# Antibody substitutions at the surface of chorismate mutase

The target was chorismate mutase from Alphaproteobacteria: MTADTQSLLAPYRDQLNEIDETLVTLVAERLTICAQVAHTKRRHGIAMMQPDRVEEVKSRCAKLGADQGLDPEFVRALYGLIIGEACALEDRIIER

The starting Fv, with heavy chain (HC) and light chain (LC) each numbered sequentially, was: VH: EVQLLESGGGLVRPGGSLRLSCAASEFTISEYIMVWVRQAPGKGLEWVSAILANTPVTYYADSVKSRFTISRDNSKNTLYLQMNSLRAEDTAVYYCARGLNPYSFQFALWGRGTLVTVSS VL: QSVLTQPPSVSAAPGQKVAVSCSGSSSDFAFEDISWYQQLPGTAPKLLIYDDDERLSGIPDRFSGSKSGTSATLGITGLQTGDEADYYCGTWDGSKRAVVFGGGTRLTVL

All structures and binding outcomes here were computed, not measured.

## The heavy-chain loops and the contacts with target E29

The first trial combined HC L52→A with HC Y103→H, and predicted affinity fell sharply. In the template, the best design so far, L52 rested on target T32, while Y103 lay against target A35, Q36, H39 and I93 and hydrogen-bonded to Q36 through the backbone. The variant could not be placed reliably. Both substitutions removed nonpolar surface, so either could have been responsible.

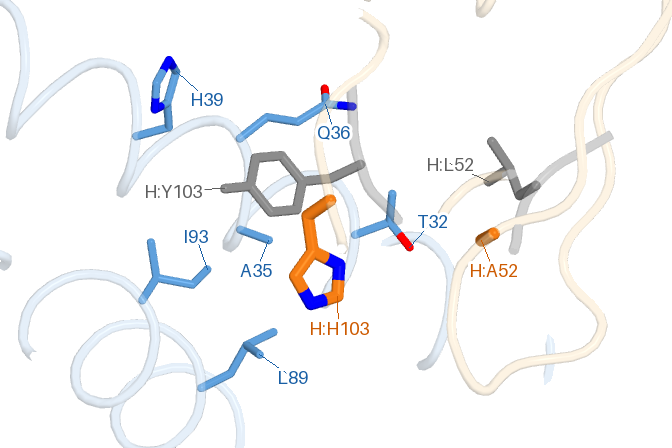
HC Y103→H and L52→A by target T32, A35, Q36, H39 and I93, with old side chains gray, new ones orange and target residues blue. Only one of the repeated predictions is pictured each time, with dashes for its possible hydrogen bonds; the text goes by what most predictions agree on, which may be fewer bonds.

LC R97→K left predicted affinity essentially unchanged and was not adopted. Lysine preserved the salt bridge to target E29, suggesting that either long, positive side chain could serve.

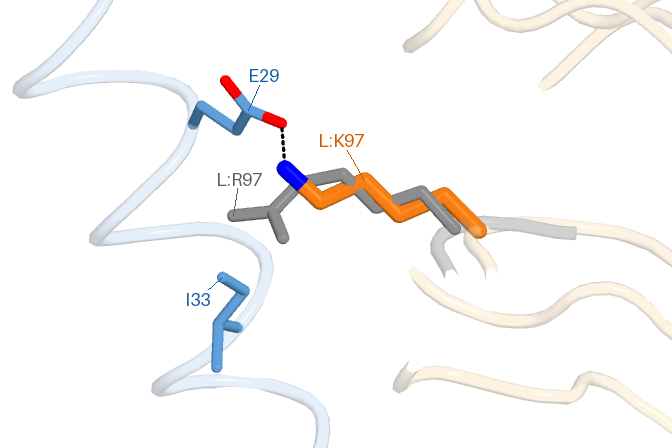
LC R97→K beside target E29 and I33.

With LC A30→P and LC R97→Y, the design ranked far worse. No credible complex emerged. Tyrosine could not supply the charge that had paired with target E29, but proline may also have distorted CDR-L1, where A30 had only grazed target H44.

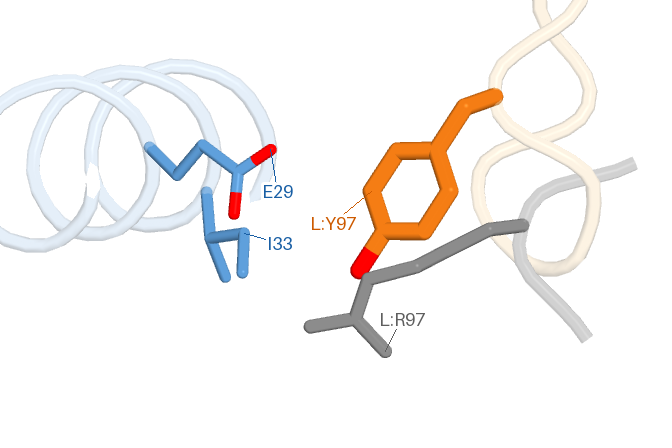
LC R97→Y beside target E29 and I33.

HC P56→L together with HC S104→L outperformed the template in silico and replaced it. P56 had scarcely reached target T25, whereas L56 lay against target E21. In CDR-H3, S104 had made no stable contact, whereas L104 met target Q36 and H39. Both leucines plausibly buried more surface, since even polar side chains offer carbon atoms to lean on, though their contributions were not separated.

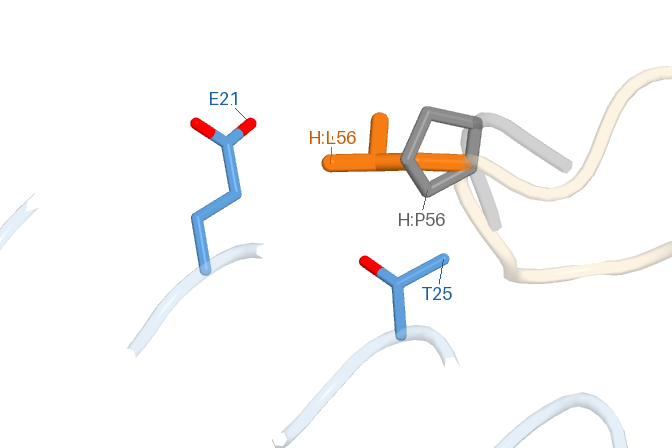
HC P56→L near target E21 and T25.

The next trial introduced HC L52→R, L56→F, Y59→F and F105→K, and ranked far worse. Its binding mode was unresolved. Phenylalanine lacked the hydroxyl for Y59's hydrogen bond to target E29, and the larger residues at 52 and 56 may have fitted poorly at target T32 and E21. Lysine added charge where F105 had skimmed target Q36. No single cause could be identified.

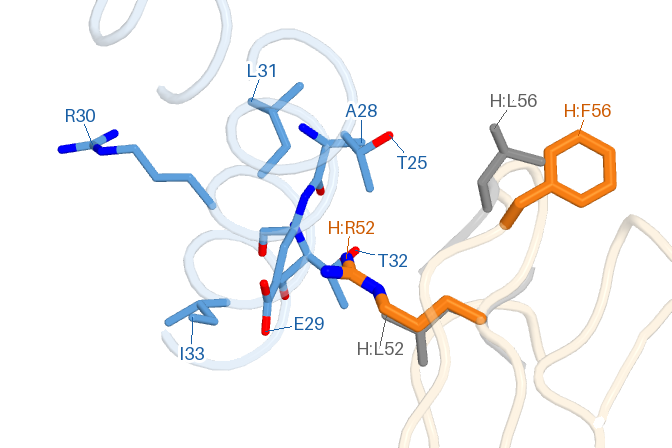
HC L52→R and L56→F, overlaid on the template's pose, near target T25, A28, E29 and T32.

## The region of target H39 and R43, and the surrounding loops

Predicted affinity fell with LC D51→N. Asparagine kept both the packing and the backbone hydrogen bond with target R43, but lost the hydrogen bond to target H39. Because the two side chains are nearly the same size, the carboxylate itself probably mattered, as a stronger acceptor beside a basic patch.

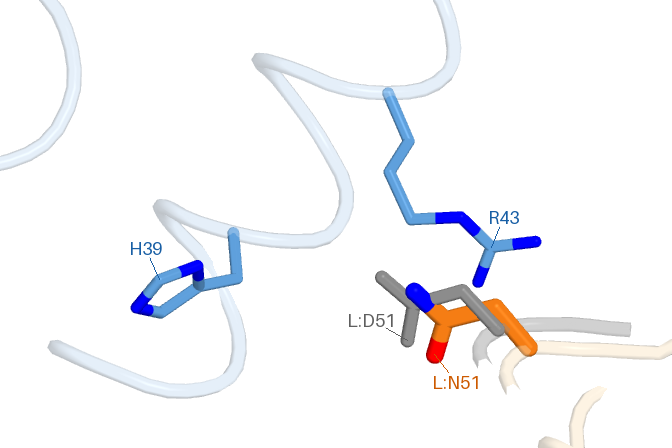
LC D51→N beside target H39 and R43.

HC L100→P raised predicted affinity and was carried forward. Neither residue touched the target consistently, so the contacts did not explain the gain. Proline may have stiffened CDR-H3 in a useful conformation.

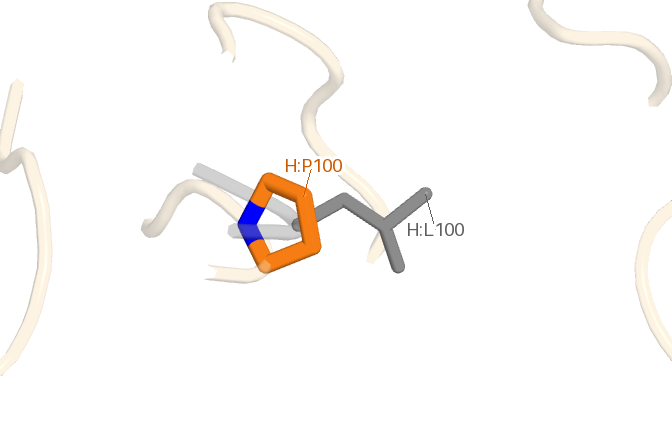
HC L100→P, with no target residue close enough to draw.

After LC D33→Y, the design ranked about level with the template, which was retained. Tyrosine exchanged a salt bridge with target R43 for packing against target H39 and R43 and a hydrogen bond to target T40. Meanwhile, LC D51 lost its packing against R43, and LC D52 gave way to LC D53 and E54 as salt-bridge partners. The neighboring acids apparently could compensate for one another in pairing with the arginine.

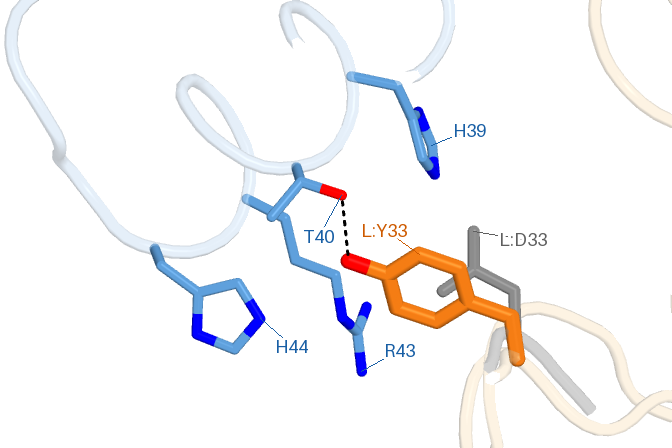
LC D33→Y among target H39, T40, R43 and H44.

LC L56→P with LC A98→R made no appreciable difference to predicted affinity and was set aside. Neither position engaged the target steadily, before or after. A salt bridge appeared between LC E32 and target R43 without improving the ranking.

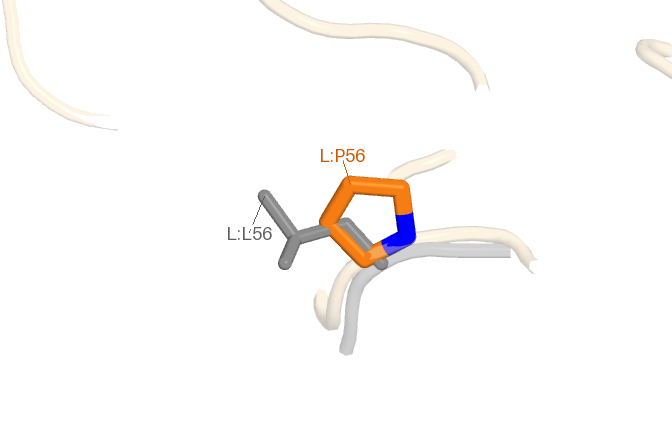
LC L56→P, with no target residue close enough to draw.

A variant carrying HC L52→N, Y59→K and L104→S with LC D52→W underperformed severely in silico. The model found no dependable arrangement for it. The substitutions replaced the leucines facing target T32 and H39, the tyrosine bonded to target E29, and an acid paired with target R43. Any of these losses could have contributed.

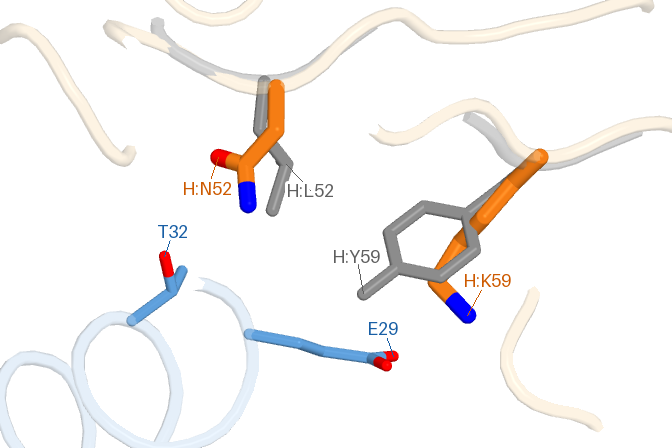
HC Y59→K and L52→N, overlaid on the template's pose, by target E29 and T32.

## CDR-H3 and the flanking H2 and light-chain loops

HC P102→I with HC Y103→P ranked worse. Isoleucine lost P102's faint contact with target T32. The new proline at 103 reached T32 and kept the contacts with target A35 and Q36, including the backbone hydrogen bond, but missed target H39 and I93. Its short ring probably could not span the surface that tyrosine had covered, although moving the proline may also have reshaped the loop.

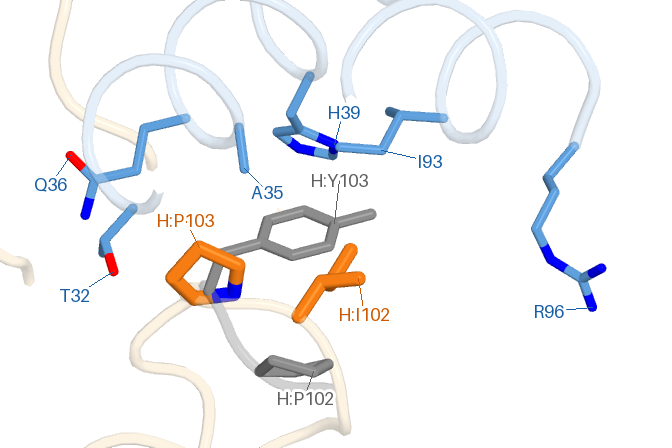
HC Y103→P and P102→I near target T32, A35, Q36, H39 and I93.

For HC L56→N with LC W92→Y, predicted affinity fell steeply. Asparagine lost leucine's contact with target E21, while tyrosine, like tryptophan, only brushed target Q36. This pointed toward the loss of the nonpolar side chain at HC 56, but a structural role for the tryptophan could not be excluded.

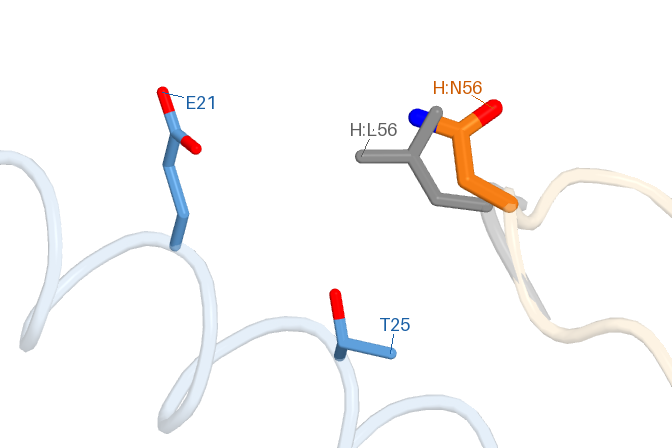
HC L56→N near target E21 and T25.

LC D51→P ranked far worse. The hydrogen bonds to target H39 and R43 disappeared, leaving only a marginal touch on R43, and HC Y103 lost its packing against target Q36. Proline lacks a carboxylate and also constrains the backbone, which may explain why it cost more than asparagine had.

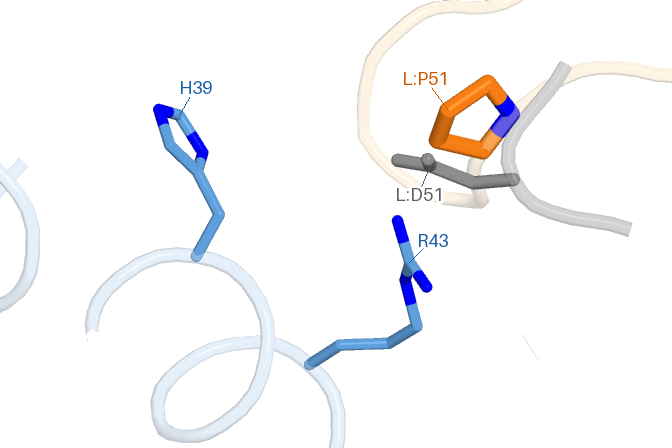
LC D51→P beside target H39 and R43.

Combining HC Y103→S and L104→E with LC D33→Y and D52→Y produced a large fall in predicted affinity. The position of the Fv became uncertain. CDR-H3 had lost hydrophobic side chains facing target A35, H39 and I93, and the LC had lost acids paired with target R43. D33→Y had been tolerated alone, implicating the other substitutions or the combination.

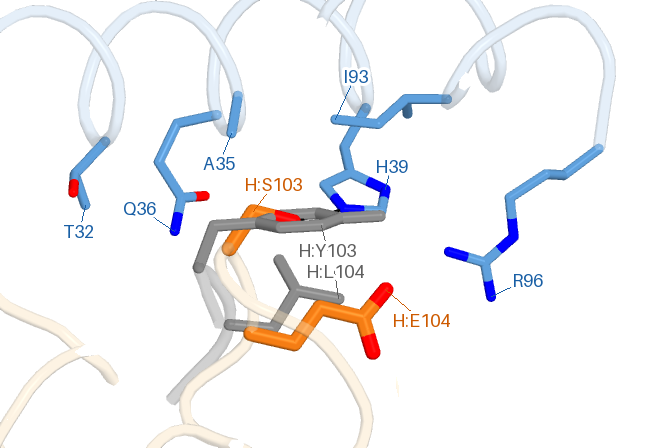
HC Y103→S and L104→E near target A35, Q36, H39 and I93.

HC A53→G with LC F31→G, L56→P and A98→R ranked better, and the whole set entered the template. None of these positions held a stable target contact before or after. Elsewhere, HC V57 gained contact with target A28, and HC Y103 lost contact with target H39. Since the last two substitutions had been neutral as a pair, one or both glycines probably contributed, perhaps by letting the loops settle differently.

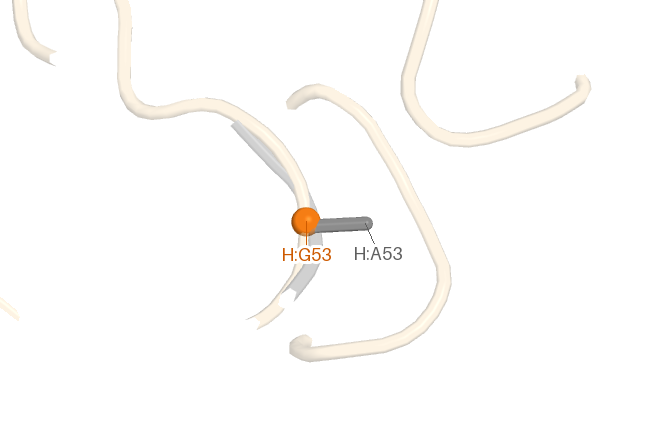
HC A53→G, with no target residue close enough to draw.

HC L56→T with HC Y103→L underperformed by a wide margin in silico. No trustworthy complex was obtained. Threonine was shorter and more polar than the leucine at target E21, and leucine lacked the broad ring that had covered target A35, Q36 and I93. Either change might have loosened the fit.

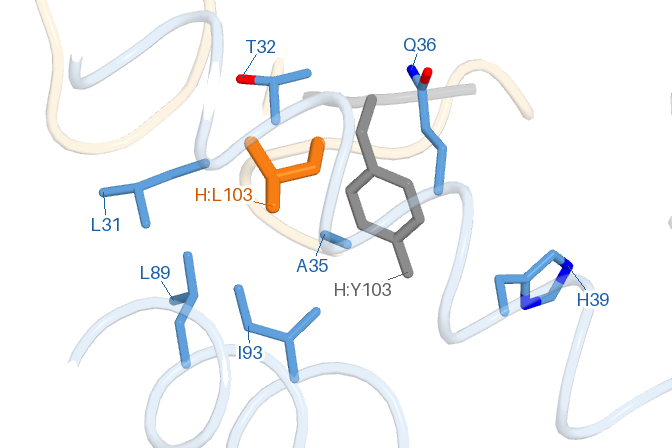
HC Y103→L near target A35, Q36, H39 and I93.

Predicted affinity also fell with HC Y103→W and LC R97→H. Tryptophan retained target A35, I93 and the backbone hydrogen bond to target Q36, but no longer nestled against Q36, and HC V57 lost target A28. Histidine, shorter than arginine and mostly neutral, barely reached target E29 and formed no salt bridge. The lost charge pair and the bulkier ring were both plausible causes.

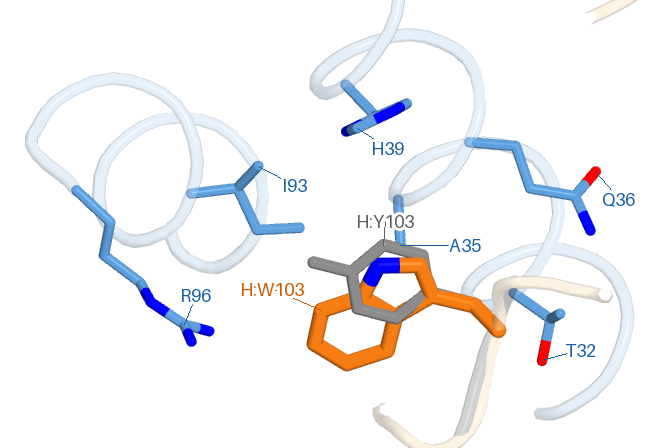
HC Y103→W near target A35, Q36, H39 and I93.

## The resulting interface

The best design carried HC A53→G, P56→L, L100→P and S104→L with LC F31→G, L56→P and A98→R. It ranked far better than the starting Fv, and its interface was predicted with moderate confidence.

Its sequence was: VH: EVQLLESGGGLVRPGGSLRLSCAASEFTISEYIMVWVRQAPGKGLEWVSAILGNTLVTYYADSVKSRFTISRDNSKNTLYLQMNSLRAEDTAVYYCARGPNPYLFQFALWGRGTLVTVSS VL: QSVLTQPPSVSAAPGQKVAVSCSGSSSDFAGEDISWYQQLPGTAPKLLIYDDDERPSGIPDRFSGSKSGTSATLGITGLQTGDEADYYCGTWDGSKRRVVFGGGTRLTVL

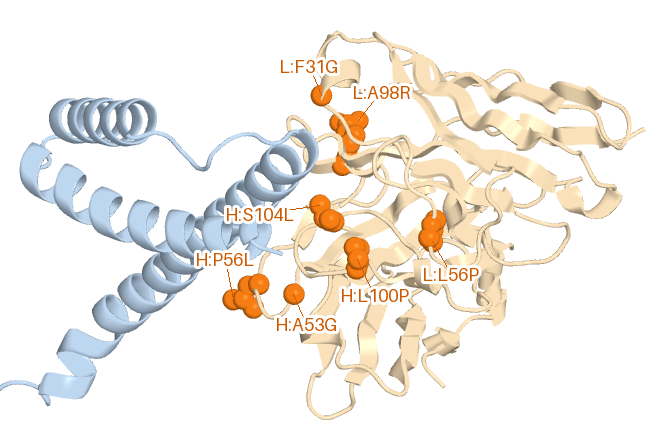
The final complex, with the target pale blue, the Fv pale orange and side chains that differ from the start as orange spheres.

Along the target's helical surface, the predictions favored nonpolar contact from the HC: L56 at target E21, T55 and V57 at A28, L52 at T32, and L104 at H39. They also favored HC Y103 across target A35, Q36 and I93. Every variant lacking that tyrosine or HC L52 ranked worse, although each carried other substitutions.

At target E29, the preferred arrangement was a hydrogen bond from HC Y59 and a long cation, arginine or lysine, at LC 97. Target H39 and R43 were best served by aspartate at LC 51, with nearby acids such as LC D33 and D52 pairing with R43. LC 33 also accepted tyrosine.

Away from direct contact, the predictions favored proline at HC 100 and, less separably, the glycines at HC 53 and LC 31. They disfavored asparagine and especially proline at LC 51, and combinations that removed the charge at LC 97 or put small or polar residues in place of the HC's hydrophobic contacts.